# Designing a minibinder for a 2Fe-2S ferredoxin

The surface this minibinder covers is a patch of strands and neighbouring loops, mixing aromatic, aliphatic and charged side chains, on a 2Fe-2S ferredoxin from Pseudomonadota. Every structure and effect on binding described here comes from computation, not experiment.

Target sequence: MSRHADDPAALYRCHVFCCVNQREEGHPRGCCADKGSVELREYMKAKAKEMGLKRVRINSSGCLDRCELGPSVVVYPEGVWYRCETKEDVDEVLKTHIRDGGRVRRLMMDAKE

Starting binder, 88 residues: GEEELDEDSAREIRKIFRRAKKRLKKGEDPVAVLDDLLEELAPYDNGYLQQIFRQMKEDAKEKGMDESVLKILLIPLLDAMIEDLEDD

Each variant is compared with its parent, the best design so far. Residues belong to the binder unless marked as the target's.

## Variant 1

Q: Lys63 in helix 3 rests on target Trp81, while Asp87 in helix 4 has no steady partner. Would Lys63→Arg with Asp87→Asn cost the binder grip?

A: No, its predicted grip tightens, and this becomes the parent. Arg63 still meets target Trp81, and Asn87 stays free. Arginine's flat guanidinium group may suit the indole ring, but neither substitution is tested alone.

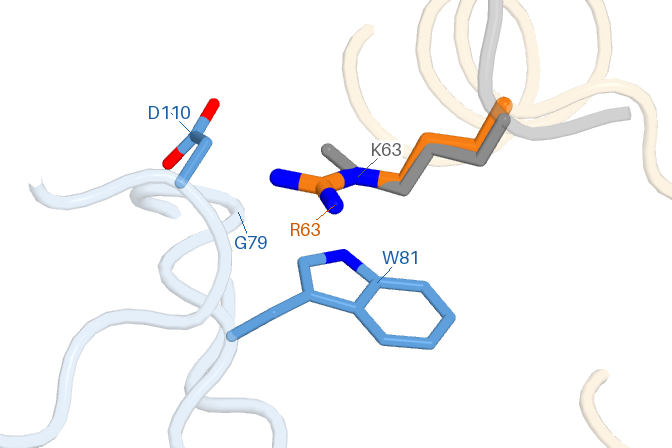
Lys63→Arg, with the old side chain (gray) overlaid on the pose of the new (orange), near target Gly79, Trp81 and Asp110 (blue). Dashes in these pictures mark polar contacts in a single prediction; some don't hold up in repeat predictions, and the text doesn't count them.

## Variant 2

Q: Loop residue Glu3 makes no lasting contact; Met56 in helix 3 lies against target Phe17 and Tyr76. Does Glu3→Ala with Met56→Phe bind more tightly than the parent?

A: No, it is predicted to bind far less tightly, and the parent stays. No reliable pose emerges. A rigid ring may not fit where flexible methionine does, though either substitution could contribute.

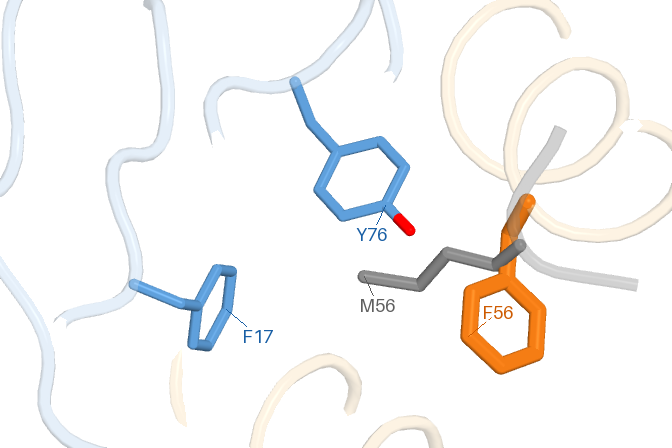
Met56→Phe beside target Phe17 and Tyr76.

## Variant 3

Q: Does Glu3→Gln, at that same unengaged loop position, enhance affinity over the parent?

A: No, computed affinity is comparable, so it is not kept. The pose shifts, with Gln3 meeting target Ala10 and Leu85 meeting target Leu11, apparently to little net benefit.

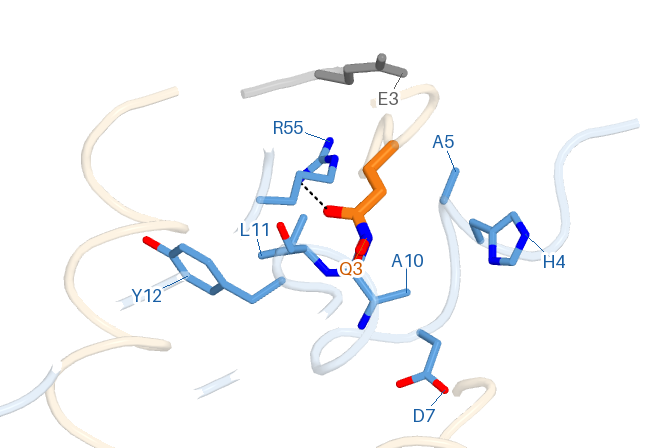
Glu3→Gln near target Ala10 and Leu11, with the old binder overlaid on the new pose.

## Variant 4

Q: Arg63 touches target Trp81, and Glu83 in helix 4 forms a salt bridge with target Arg57. Would a variant with Arg63→Leu and Glu83→Lys lose grip?

A: Yes, its modelled grip loosens, and the pair is dropped. The binder cannot be placed with confidence. Lys83 may repel target Arg57, but losing Arg63 could also matter.

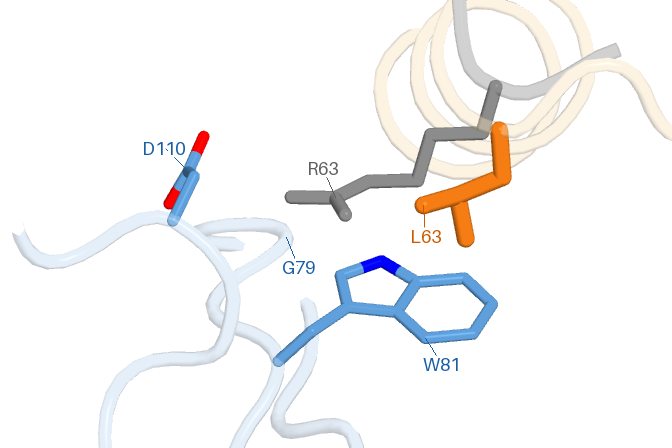
Arg63→Leu, overlaid on the parent's pose, near target Trp81 and Asp110.

## Variant 5

Q: Gln55 in helix 3 nestles against target Tyr76, Pro77, Glu78 and Gly79. Does Gln55→Glu bind more tightly than the parent?

A: No, predicted binding is far weaker, and the parent stands. There is no dependable pose to inspect. Since the shape barely changes, the likely cause is a negative charge, partly buried near target Glu78.

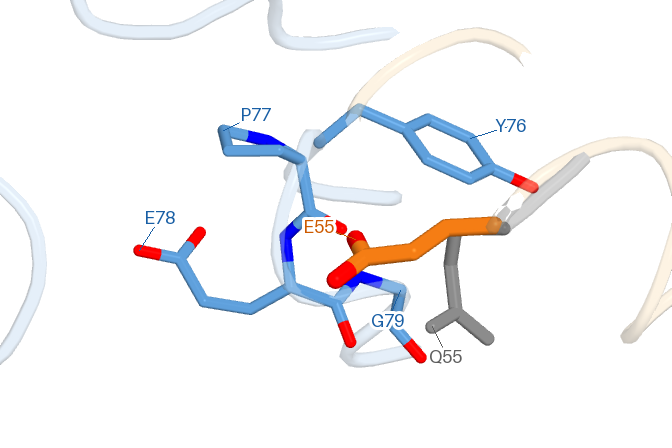
Gln55→Glu, overlaid on the parent's pose, beside target Tyr76 through Gly79.

## Variant 6

Q: Ile72 in helix 4 sits against target Ser61 and Gly62. Does Ile72→Asn show enhanced affinity?

A: Yes, predicted affinity is enhanced, making this the parent. Asn72 still touches target Gly62 and hydrogen-bonds to the backbone of target Cys63, suggesting that an amide suits this loop's polar main chain. Among other shifts, Asp84 gains a salt bridge with target Arg13.

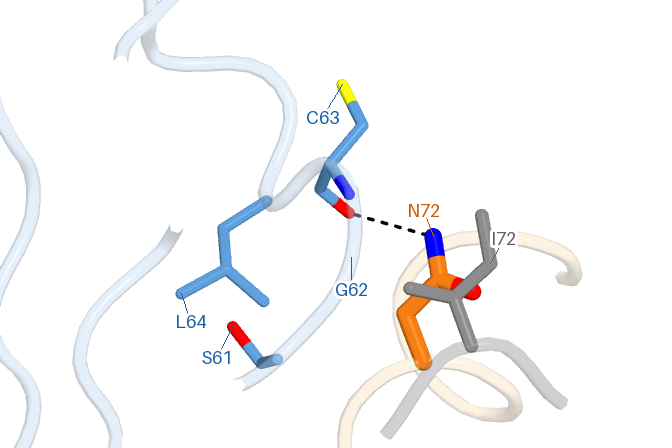
Ile72→Asn beside target Ser61, Gly62 and Cys63.

## Variant 7

Q: Leu85 in helix 4 leans on target Leu11. Would Leu85→Met loosen the grip?

A: No, the expected grip stays about the same, and leucine remains. Met85 only grazes target Leu11, so close packing here seems to matter little.

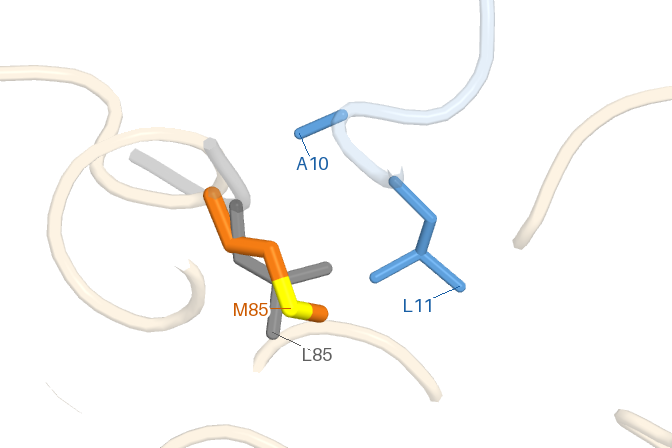
Leu85→Met near target Ala10 and Leu11.

## Variant 8

Q: Gln55 now touches target Tyr76, Glu78 and Gly79, while Asp59, a helical turn away, hydrogen-bonds to target Tyr76 and Trp81. Does Gln55→Met with Asp59→Thr bind more tightly?

A: No, it is computed to bind far less tightly and is discarded. Met55 meets target Tyr76 and Pro77, but Thr59 merely brushes target Tyr76 and Gly79. Losing the aspartate's hydrogen bonds, along with some from Arg63, plausibly hurts, although the substitutions are not separated.

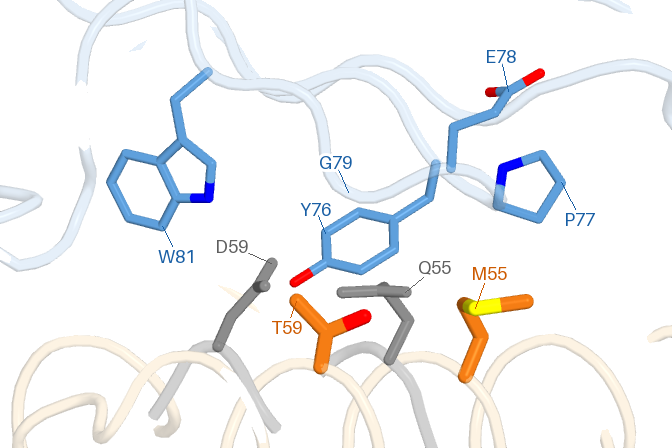
Gln55→Met and Asp59→Thr near target Tyr76, Pro77 and Trp81.

## Variant 9

Q: Loop residue Glu4 has no consistent partner. Does Glu4→Ile enhance affinity?

A: No, modelled affinity is comparable, and the parent is unchanged. Ile4 finds no steady contact either, which probably explains the indifference.

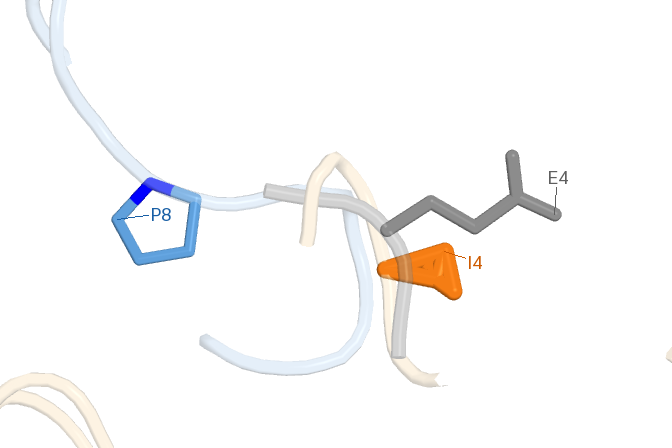
Glu4→Ile near target Pro8.

## Variant 10

Q: Gln51 in helix 3 touches target Pro77. Would a Gln51→Ala variant lose grip?

A: No, its predicted grip is much the same, and Gln51 stays. Alanine gives up the contact, which therefore seems dispensable.

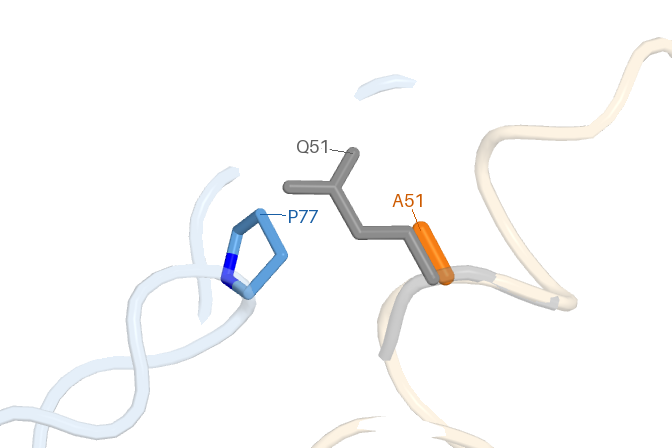
Gln51→Ala beside target Pro77.

## Variant 11

Q: Asp88, the last residue, makes no stable contact. Does Asp88→Gln bind more tightly than the parent?

A: Yes, it is predicted to bind more tightly and is carried forward. Gln88 also lacks a steady partner, so the contacts do not explain the gain.

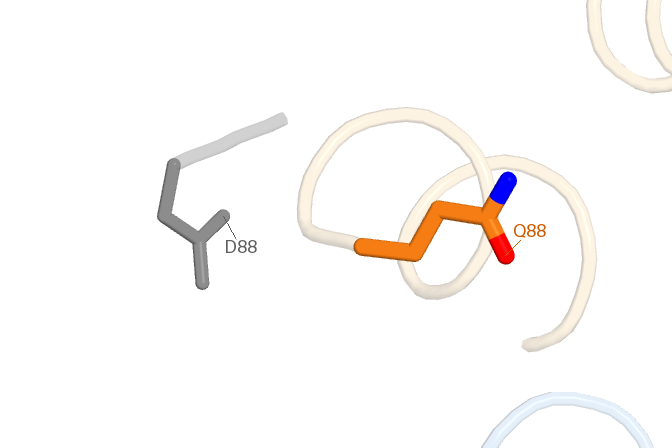
Asp88→Gln, with the old binder overlaid on the new pose and no target residue close enough to draw.

## Variant 12

Q: Glu4 remains unengaged, while Leu77 in helix 4 lies on target His15 and Phe17. Does Glu4→Val with Leu77→Tyr show enhanced affinity?

A: Yes, computed affinity is enhanced, and both enter the parent. Tyr77 keeps the same partners, and Val4 meets target Pro8 and Ala10. Glu2 gains a salt bridge with target Arg3, and Glu3 pairs backbone to backbone with target Leu11, while Tyr48 loses some contacts. Aromatic packing, the docked N-terminus or both may help; hydrophobicity at position 4 was not sufficient with isoleucine.

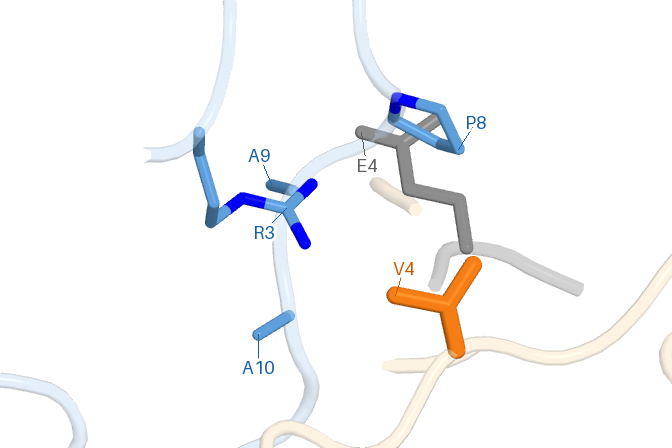
Glu4→Val near target Arg3, Pro8 and Ala10.

## Variant 13

Q: Pro76 in helix 4 fits against target Phe17 and Ser61. Would Pro76→Leu loosen the grip?

A: Yes, the predicted grip loosens greatly, so proline stays. Leu76 keeps target Ser61 but loses target Phe17, and the new contacts of Glu2 and Glu3 break. The larger side chain probably disturbs how the helix seats.

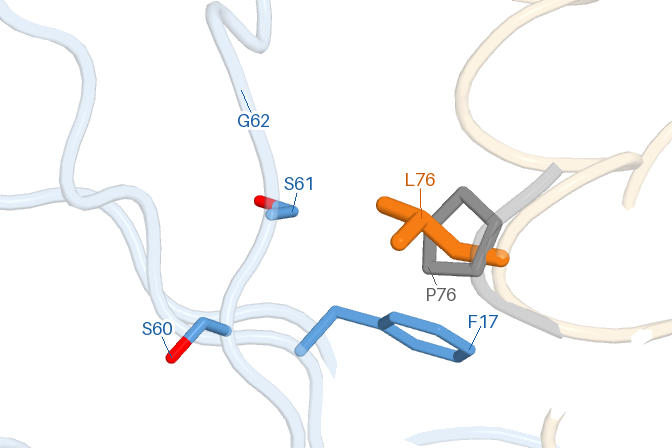
Pro76→Leu beside target Phe17 and Ser61.

## Variant 14

Q: Gln55 contacts target Tyr76, Glu78 and Gly79; Asp84 in helix 4 touches target Leu11 and Tyr12, hydrogen-bonding to the latter's backbone. Does Gln55→Met with Asp84→Glu bind more tightly?

A: No, modelled binding is weaker, and neither is kept. Glu84 preserves the aspartate's contacts, whereas Met55 trades target Glu78 and Gly79 for target Pro77, and the binder's N-terminus loses contacts. Methionine is the suspect shared with variant 8, but is not tested alone.

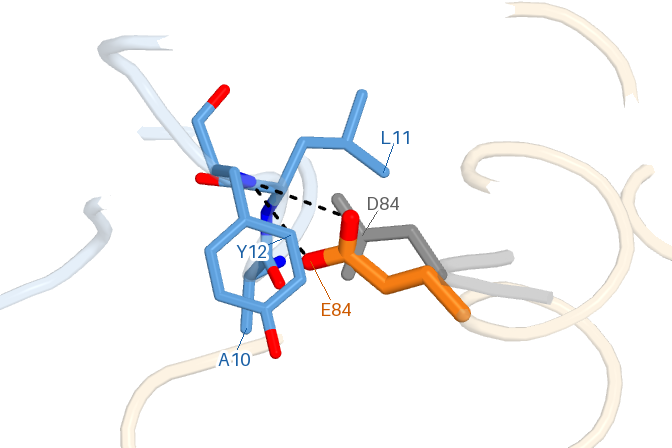
Asp84→Glu near target Leu11 and Tyr12.

## Variant 15

Q: In the current parent, Gln88 reaches target Leu11. Does Gln88→Phe enhance affinity?

A: No, predicted affinity is diminished, and glutamine remains. Phe88 spreads over target Ala9, Ala10 and Leu11, but Val4 leaves target Ala10 and Ile52 leaves target His15. The ring may compete with the binder's N-terminus for this loop.

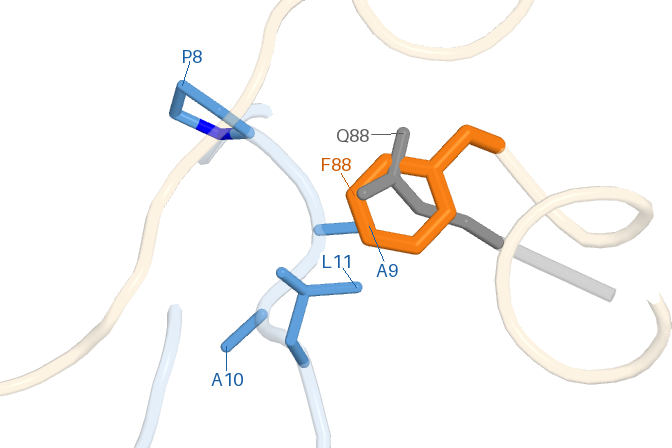
Gln88→Phe beside target Ala9, Ala10 and Leu11.

## Variant 16

Q: Gln51 still rests on target Pro77. Would a Gln51→Arg variant lose grip?

A: No, its computed grip stays about the same, and the parent is retained. Arg51 touches target His4 and Pro77 and forms a salt bridge with target Asp7. Glu2 loses its bridge to target Arg3, so gains and losses may cancel.

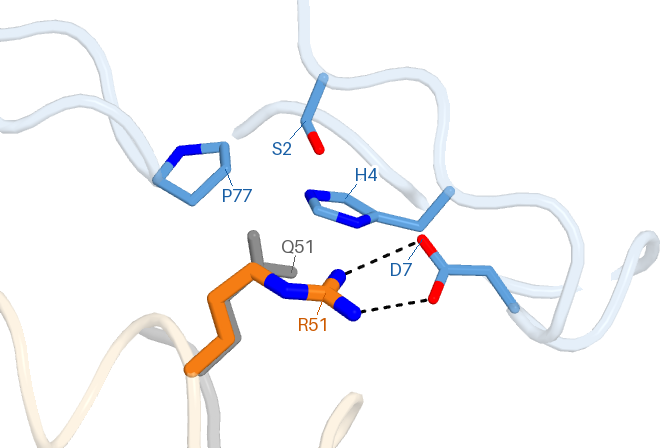
Gln51→Arg near target His4, Asp7 and Pro77.

## The resulting design

The best design is variant 12, which carries Glu4→Val, Lys63→Arg, Ile72→Asn, Leu77→Tyr, Asp87→Asn and Asp88→Gln. It is predicted to bind far better than the start, with a confidently modelled interface.

Final sequence: GEEVLDEDSAREIRKIFRRAKKRLKKGEDPVAVLDDLLEELAPYDNGYLQQIFRQMKEDAKERGMDESVLKNLLIPYLDAMIEDLENQ

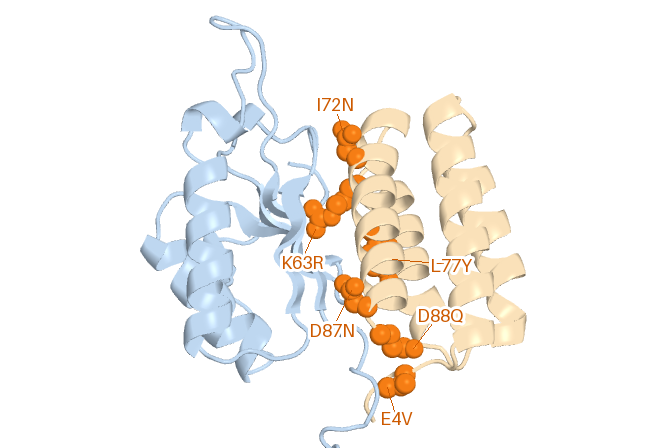
The final complex, with the target pale blue, the binder pale orange and side chains that differ from the start as orange spheres.

## What this target wants

The predictions favor an interface carried by helices 3 and 4. Ile52, Met56, Leu73, Pro76 and Tyr77 form a largely nonpolar face over target His15, Phe17 and Tyr76, with compact proline preferred to leucine at position 76.

Around this core, they favor specific polar groups: a neutral amide at 55, and an amide at 72 that bonds to the target backbone. The best design also has Asp59 hydrogen-bonding to target Tyr76 and Trp81, Arg63 on target Trp81, Glu83 paired with target Arg57, and Val4 on the target's N-terminal loop, though support for these, as for Met56 and Tyr77, comes from paired substitutions. Positions 3, 51 and 85 tolerate the single substitutions tried.

The predictions disfavor negative charge at 55, extra bulk at 76, and aspartate or phenylalanine instead of glutamine at 88. Less certainly, they argue against methionine at 55, phenylalanine at 56, threonine at 59, leucine at 63 and positive charge at 83.